A lone tryptophan lies on a strand of bS6, a protein of the bacterial small ribosomal subunit, and is the only aromatic residue in the site considered here. The rest of the site runs along that strand and over nearby helices, mixing aliphatic side chains with many glutamates.

The target sequence is: MRRYETIFILRPNAGEEEINRVIESTSKIILDEKGTIIELAKWGMKKLAYLIKKESLGYYVYCDYAGTPAAVSEIERKFRIDDLVLKYLTIKTANSITEEGIEEAMAAIAAKATALQESEETDDGESDDVENNDDEDAE

The binder is a nanobody (VHH), with the starting sequence: EVQLVESGGGLVQPGGSLTLSCAASGFTFIFIQMAWYRQAPGKKRELVAYIVTDRNTLYMKSVKGRFTISRDNAKNSVYLQMNSLRAEDTAVYYCAADPDGDDRWYWGQGTLVTVSS

Folding the sequences together gives this model.
């Protein structure tokens, strides 16, 4: 297994069902080739750096995954023929990744969730680490 | 607004089974990465299971083979099937989601699981 990051950009008028079908097709190709999705993020609507197919906005989807070159080729083939897909980019981020490496990468995302919750509450502690608690205690 | 509501916790004997449910609302559920976490008394909250798609899951080492995470997109729900429960599985279990993909995770209130004879 190799590690890849794929970003794909969908038409801004794509509905949620259409977006989800493209994501489902992509994830099925990865999983059918015995790959693993490490992270999938709907980054959402963003302004494009230049017009693509007359669009100035696009819906961004990010996927970090372990997969085969064959899976990448099939994913990109489907993107090329899909009218919803404005643009895509795949980067190989590692020539090989082990099952342990995949599990560590996925666990790091989960650790980020709890650490970000605690850290953001502290960093947003100006929005007041529990403003209700502080106010209530002050009374 | 985003809401996650866990249910299904309770008291169970070692070797027993429970199914936890997490009902989600306030966001489009499908293809949102979701997870179950747990926090035992005096310990940090830890990942139990993570799901991206029905076929793409991760489990912590101590629960692999015993617990199964699943989702039902029609019911906007995520489940944790817990089998062969052990005393060490005693904790408050939390459902969590990152619906916007921006690392802003939302959490439920938690449901208590007690494994004791």
């Amino acid at each position: 297994m190799r590690r890849y990051e794929t970003i794909f950009i969908l038409r801004p008028n794509a509905g949620e069902e259409e977006i989800n079908r493209v994501i489902e097709s992509t994830s099925k190709i990865i999983l059918d080739e015995k790959g693993t999705i490490i992270e999938l993020a709907k980054w959402g609507m963003k302004k494009l750096a230049y017009l693509i197919k007359k669009e100035s906005l696009g819906y961004y989807v990010y996927c970090d995954y372990a997969g085969t070159p064959a899976a990448v080729s099939e994913i990109e083939r489907k993107f090329r023929i899909d009218d919803l897909v404005l643009k895509y980019l795949t980067i190989k981020t590692a020539n090989s990744i082990t099952e342990e490496g995949i599990e560590e990468a996925m666990a790091a995302i989960a650790a980020k969730a709890t650490a970000l919750q605690e850290s953001e509450e502290t960093d947003d502690g100006e929005s007041d680490d529990v403003e209700n608690n502080d106010d209530e205690d002050a009374e | 607004e985003v809401q996650l509501v866990e249910s299904g916790g309770g008291l169970v004997q070692p070797g027993g089974s429970l199914t936890l449910s997490c009902a989600a609302s306030g966001f489009t559920f499908i293809f949102i990465q979701m997870a179950w976490y747990r926090q035992a008394p005096g310990k940090k909250r830890e990942l139990v299971a993570y799901i991206v798609t029905d076929r793409n899951t991760l489990y912590m080492k101590s629960v692999k083979g015993r617990f199964t995470i699943s989702r039902d997109n029609a019911k906007n729900s995520v489940y944790l099937q817990m089998n062969s429960l052990r005393a060490e599985d005693t904790a408050v279990y939390y459902c969590a989601a990152d619906p916007d993909g921006d690392d802003r995770w939302y959490w439920g209130q938690g449901t208590l699981v007690t494994v004791s004879s």

None of the binders described here has been made or assayed, so all structures and effects on binding are computed predictions. Residues are numbered sequentially along each chain, without an antibody numbering scheme. Each mutant is built from and compared with the best design so far, called the current lead, which at first is the starting design.

The first mutant changes L to F at position 58, in CDR2, and G to N at position 101, in CDR3. The binder's L58 rests against E103, M106 and A107 on a target helix, while its G101 only grazes the target's A41 and K42. Predicted affinity is far lower than that of the current lead. The mutant cannot be placed reliably on the target, so its contacts are unknown. A rigid ring may fit poorly where leucine sat, or the loop may need the flexibility of glycine.

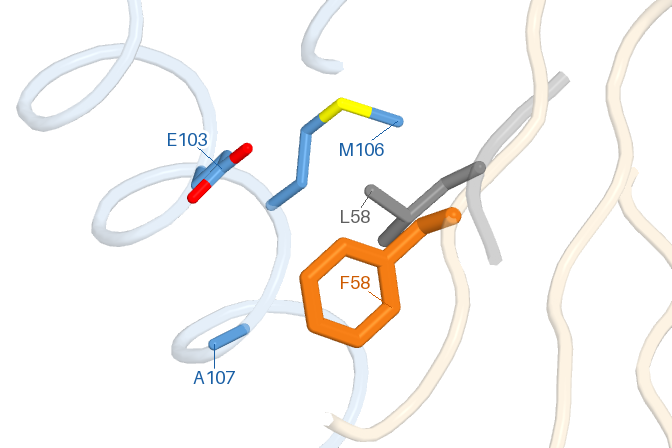
L to F at position 58 is shown beside target E103, M106 and A107, with the old side chain gray, the new one orange and target residues blue. Only one of the repeated predictions is pictured each time, with dashes for its possible hydrogen bonds; only those that persist from model to model count as bonds in the text.

The next mutant pairs V to K at position 52, in CDR2, with D to E at position 100, in CDR3. The valine touches I37 on the target strand, and the aspartate has marginal contact with target K42. Due to these edits, the modelled interaction is severely undermined. No dependable binding arrangement emerges. Pressing a charged lysine against a hydrophobic isoleucine is a plausible cause, although the longer acid may also contribute.

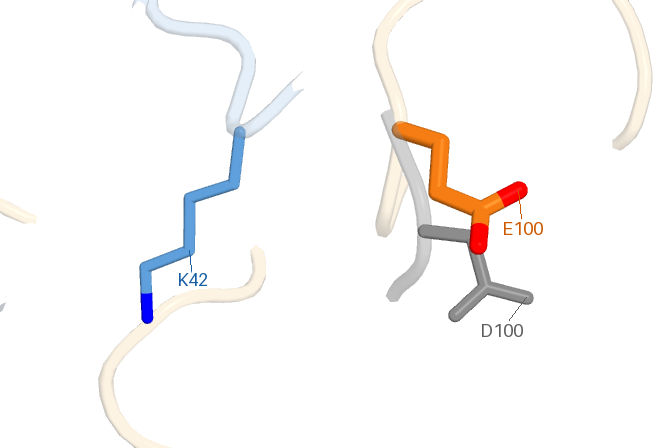
D to E at position 100 is shown near target K42, with the mutant laid onto the earlier design's pose.

Another mutant combines L to E at position 58 with D to L at position 103. The leucine lies on target E103, M106 and A107, while the CDR3 aspartate forms a salt bridge with target K112, touches L116 and sits near the like charge of E39. What these edits produce is much weaker predicted binding. The position of the binder becomes uncertain. Any relief of repulsion near target E39 is probably outweighed by losing the salt bridge, by bringing an acid up to target E103, or by both.

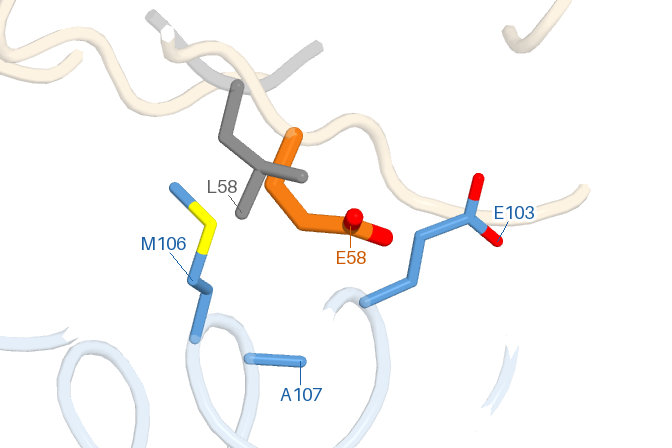
L to E at position 58 is shown with target E103, M106 and A107.

In CDR1, T to H at position 28 comes with Q to R at position 33. The threonine leans on target E16, and the glutamine brushes target E39 and L40. This mutant's computed affinity is lower than the current lead's. Although both new side chains could in principle complement the neighboring glutamates, no trustworthy complex is obtained. Their bulk may be hard to accommodate, but there are no contacts to confirm it.

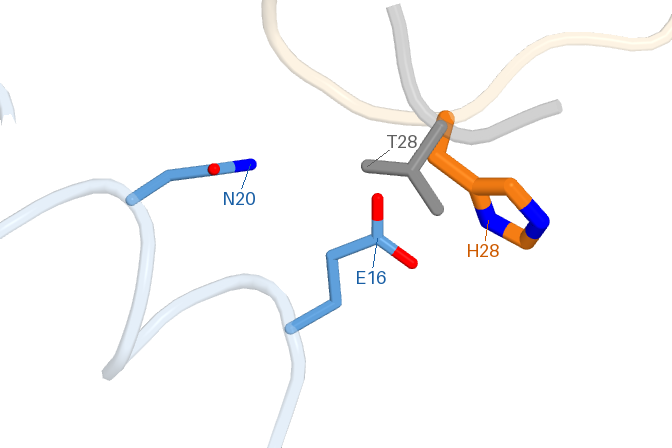
T to H at position 28 is shown with target E16 and N20.

Within CDR2, N to W at position 56 is joined by L to R at position 58. The asparagine touches target L31 and I37 and hydrogen-bonds to the I37 backbone, while the leucine covers the patch around target M106. Owing to this pair, the predicted interaction is greatly weakened. The model settles on no clear placement. Tryptophan may crowd the strand and forfeit the hydrogen bond, and arginine may cover the helix poorly despite the acidic target E103 nearby.

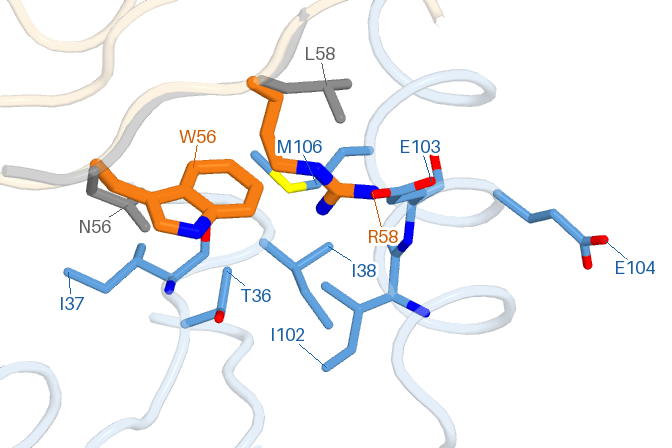
N to W at position 56 and L to R at position 58 are laid onto the earlier design's pose, among target T36, I37, I38, I102, E103, E104 and M106.

The following mutant changes R to Y at position 55 and G to P at position 101. The CDR2 arginine lies against target L31 and pairs with the charge of D32, whereas the glycine sits just within reach of target A41 and K42. The result is expected to be far weaker binding. Without a reliable bound structure the reason is conjectural: tyrosine cannot keep the salt bridge, and proline restricts a backbone that glycine leaves free.

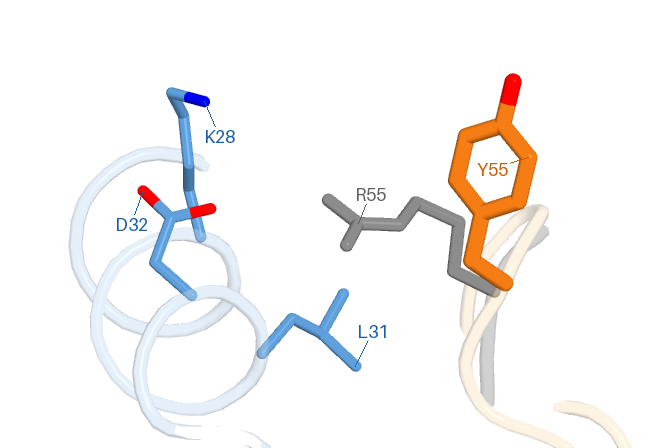
R to Y at position 55 is shown with target K28, L31 and D32.

Next come I to R at position 30, in CDR1, and N to S at position 56. The isoleucine contacts target N20, and the asparagine contacts target L31 and I37, bonding to the backbone of the latter. Predicted affinity is far higher, and this mutant becomes the current lead. The binder's R30 keeps the N20 contact and adds a salt bridge to target E24, while its S56 retains the backbone bond but leaves L31. Elsewhere, binder Y50 gains a hydrogen bond to the backbone of target I38 and contact with I109, and binder T53 meets target L31. Arginine plausibly suits the acidic helix because its long stem can pack while its tip pairs with a carboxylate.

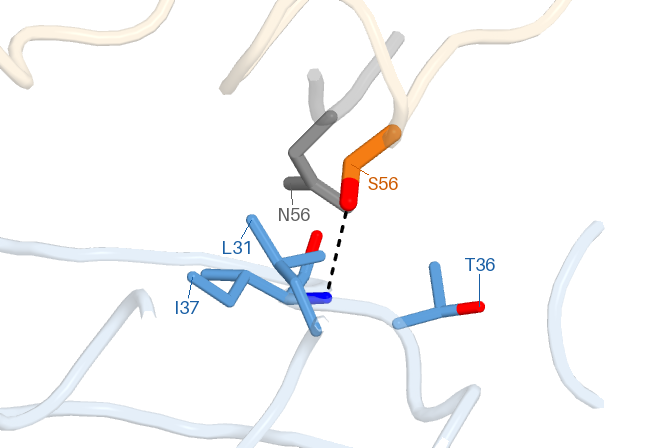
N to S at position 56 is shown with target L31, T36 and I37.

A single edit, S to N at position 56, then restores the original residue where serine touches target I37 and bonds to its backbone. With this reversal, the modelled interaction is undermined, so serine stays. Asparagine makes the same bond and regains target L31, but binder T28 and Q33 lose hydrogen bonds to target E16 and the L40 backbone, respectively, and binder Y37 leaves target A113. Serine therefore contributes in its own right, perhaps because a shorter side chain lets the rest of the binder seat better.

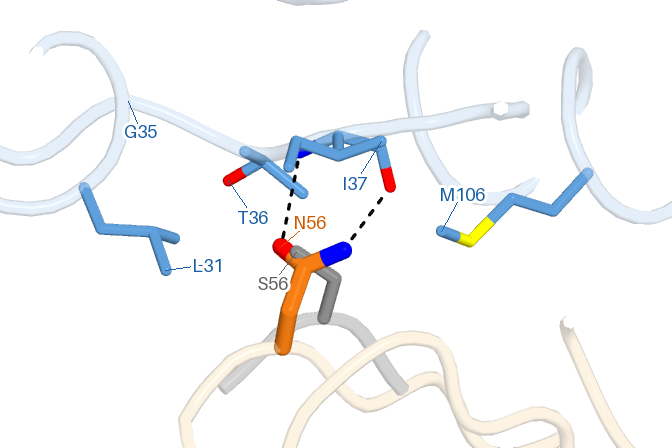
S to N at position 56 is shown with target L31, G35, T36, I37 and M106.

The next pair is L to I at position 58 and W to E at position 105. The leucine still meets target E103, M106 and A107, and the CDR3 tryptophan lies on target I109 and A113. What the pair produces is much weaker computed binding. No credible placement is found. Glutamate seems a poor substitute for a broad ring on a nonpolar surface, and isoleucine branches closer to the backbone than leucine, but the effects cannot be separated.

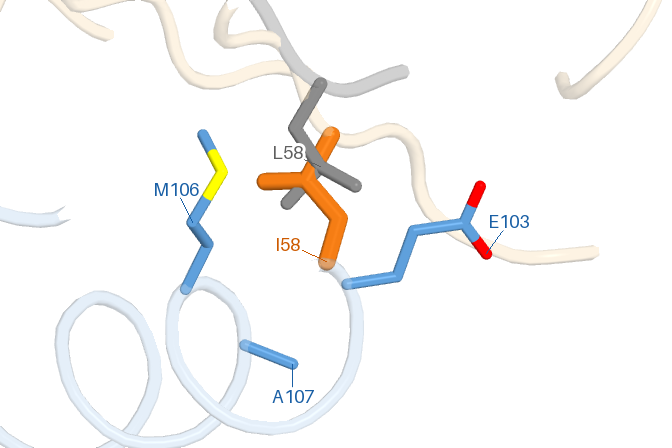
L to I at position 58 is shown with target E103, M106 and A107.

Another mutant carries R to I at position 30 and L to P at position 58. The arginine touches target N20 and pairs with E24, while the leucine occupies its patch around target M106. Affinity is predicted to fall far below that of the current lead. The complex is again unresolved. Isoleucine cannot form the salt bridge, and proline may distort CDR2 as well as shorten its reach toward the helix.

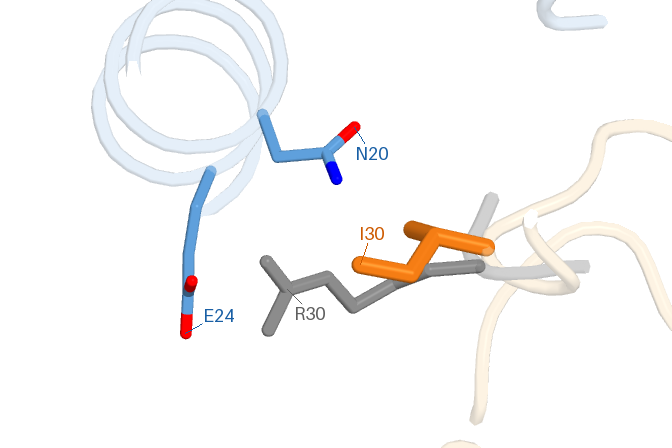
R to I at position 30 is shown near target N20 and E24, with the mutant laid onto the earlier design's pose.

The edit F to N at position 31 is made alone, replacing a CDR1 ring that rests on target N20, I23 and E24. Due to this edit, the predicted interaction is reinforced, and the mutant becomes the current lead. The new asparagine hydrogen-bonds to target N20 and E24 while fitting against I23, E24 and L40. This partly polar surface appears to favor a compact amide, which offers hydrogen bonds that a phenyl ring cannot.

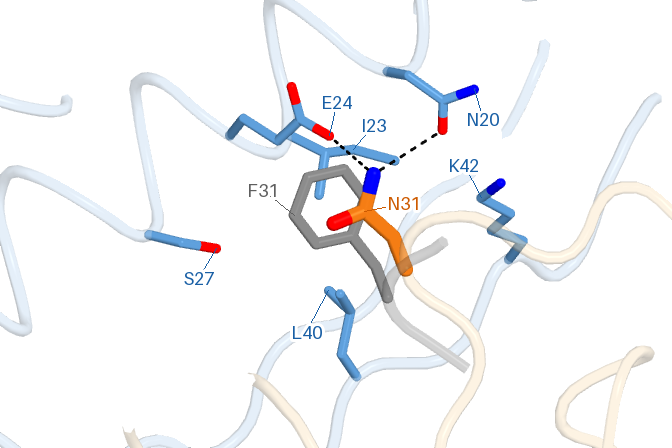
F to N at position 31 is shown with target N20, I23, E24, S27, L40 and K42.

In the same loop, F to I at position 29 accompanies I to T at position 32. The phenylalanine has no persistent contact with the target, and the isoleucine lies against target K42. These edits yield tighter modelled binding, and both are carried forward. Binder I29 remains out of steady contact, and T32 only skims K42. However, binder Q33 now packs against target E39 and L40, and binder V52 also reaches L40, while binder T28 lets go of target E16. The benefit may be indirect, through the shape of the loop, and cannot be assigned to either edit.

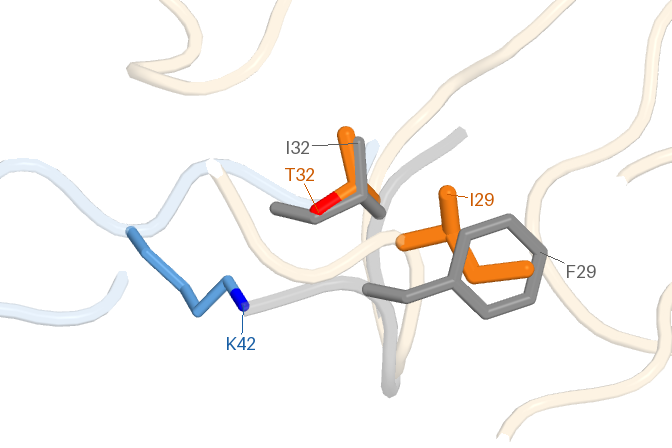
I to T at position 32 and F to I at position 29 are shown with target K42.

The edit D to N at position 102 removes a charge from a CDR3 residue with no lasting target contact. Predicted affinity is similar to that of the current lead, which is retained. The asparagine likewise finds no steady partner. Binder T28 bonds to target E16 and binder K44 pairs with target E118, while binder Q33 loses its packing against the strand, changes that may roughly cancel.

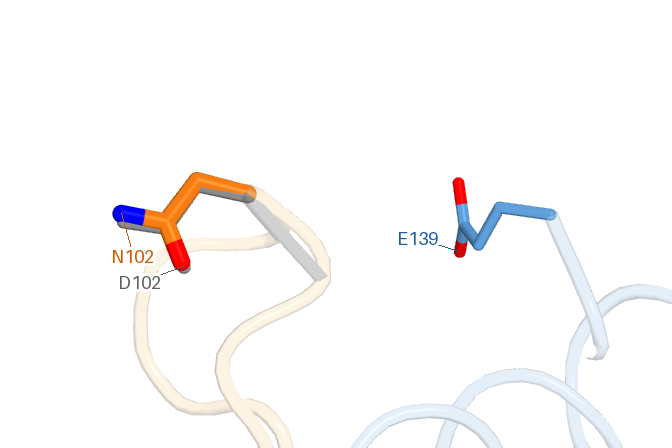
D to N at position 102 is shown with target E139.

R to I at position 30 is then combined with Q to L at position 33. In the current lead, the arginine forms salt bridges with target E17 and E24, touches N20 and bonds through its own backbone to K42. The glutamine lies along target E39 and L40 and hydrogen-bonds to the L40 backbone. With these edits, the computed interaction is badly undermined. Isoleucine keeps the N20 and K42 contacts without the salt bridges, and leucine merely grazes target I109. Binder N31 also loses its hold on target E24. The likely cost is the loss of polar anchoring on both helix and strand.

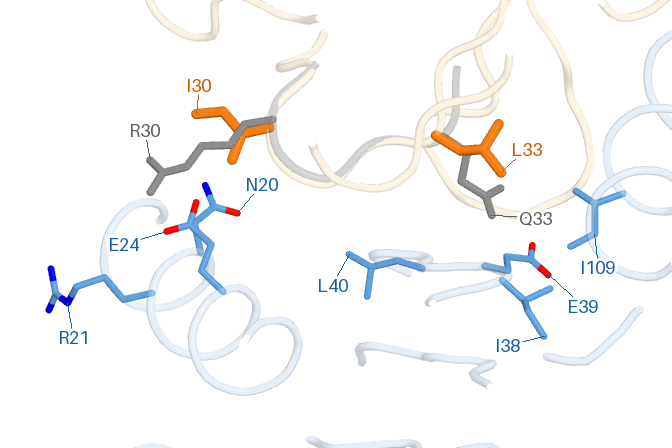
R to I at position 30 and Q to L at position 33 are shown with target N20, R21, E24, I38, E39, L40 and I109.

A related mutant joins R to I at position 30 with D to N at position 103. The arginine bridges to target E17 and E24, and the aspartate pairs with target K112 while lying near E39. What follows is far weaker predicted binding. Binder N103 still touches K112, but neither edited position retains a salt bridge, and binder N31 again parts from target E24. That recurrence suggests that R30 helps to position its neighbor, although its removal is never examined alone.

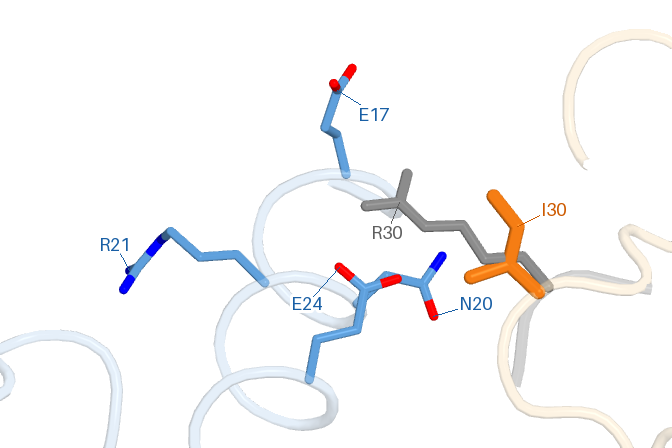
R to I at position 30 is shown with target E17, N20, R21 and E24.

Back in CDR2, R to I at position 55 comes with S to A at position 56. The arginine touches target L31, bonds to its backbone and pairs with D32, while the serine bonds to the backbone of target I37. Expected affinity is about the same, and the current lead is kept. The binder shifts, setting the isoleucine against target K28 and L31 and the alanine against I37, without the former polar bonds. Binder Y37 trades its hydrogen bond to target A110 for packing, and binder L47 and Y50 gain packing on target M106 and I38, respectively. Added nonpolar contact may offset what is lost.

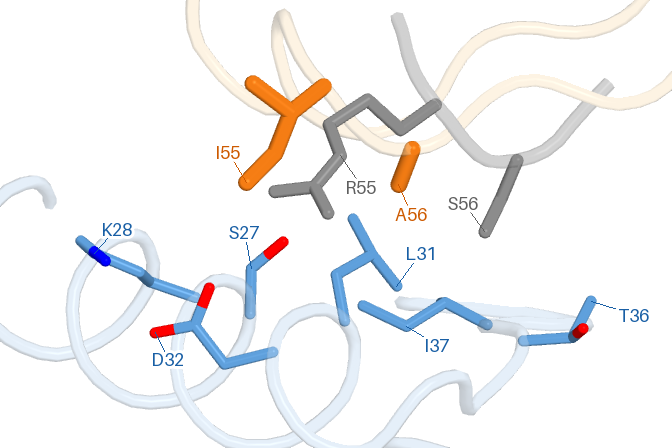
R to I at position 55 and S to A at position 56 are shown with target S27, K28, L31, D32, T36 and I37.

N to R at position 31 is paired with G to L at position 101. The asparagine bonds to target N20 and E24 and touches I23 and L40, and the glycine backbone bonds to W43, the target's tryptophan. Due to these edits, the modelled interaction is strongly undermined. In a shifted complex, the arginine touches target N20 and forms a salt bridge with E24, while the leucine lies on target L40, A41 and K42, bonding backbone to backbone with K42. Binder R30, however, loses target N20 and K42, and binder Q33 loses target E39. The larger side chains seem to win their contacts by displacing a better arrangement.

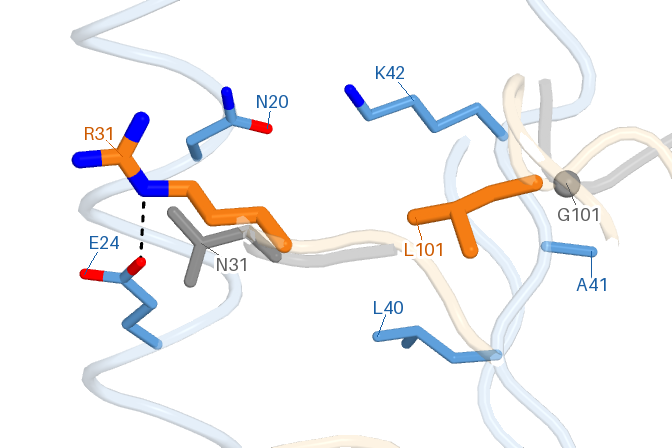
N to R at position 31 and G to L at position 101 are shown with target N20, E24, L40, A41 and K42, with the old binder laid onto the new pose.

The best design overall carries F to I at position 29, I to R at position 30, F to N at position 31, I to T at position 32 and N to S at position 56. Its interface is modelled with confidence, and it is predicted to bind far better than the starting design.

Its sequence is: EVQLVESGGGLVQPGGSLTLSCAASGFTIRNTQMAWYRQAPGKKRELVAYIVTDRSTLYMKSVKGRFTISRDNAKNSVYLQMNSLRAEDTAVYYCAADPDGDDRWYWGQGTLVTVSS

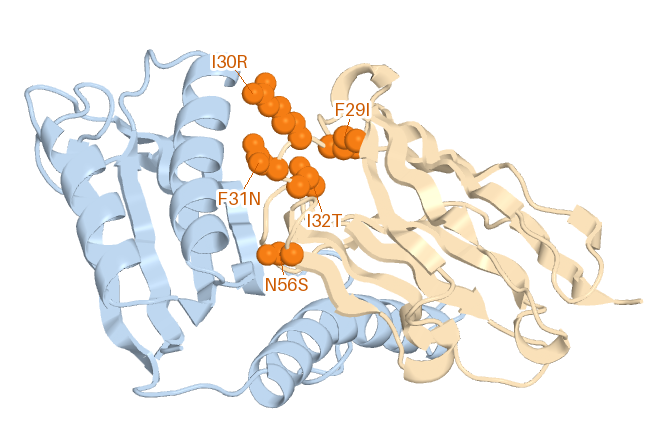
The whole final complex is shown with the target pale blue, the binder pale orange and the side chains that differ from the start as orange spheres.

Against this target, the predictions favor a polar CDR1: arginine at position 30 for target E17 and E24, a compact amide at 31 for target N20 and E24, and glutamine at 33 for the backbone of target L40. Isoleucine at 29 and threonine at 32 help as a pair. Beside target I37, the favored binder has valine at 52 and serine in preference to asparagine at 56, although isoleucine at 55 with alanine at 56 is tolerated.

The target helix spanning M106 to T114 is covered by the binder's aliphatic and aromatic Y37, L47, Y50, L58, W105 and W107, with binder K64 and D103 pairing with target E103 and K112, respectively. The predictions argue against putting charges at binder positions 52, 58 or 105, removing those at 30 or 103, or replacing L58 or G101, with the caution that each of these warnings rests on edits made in pairs.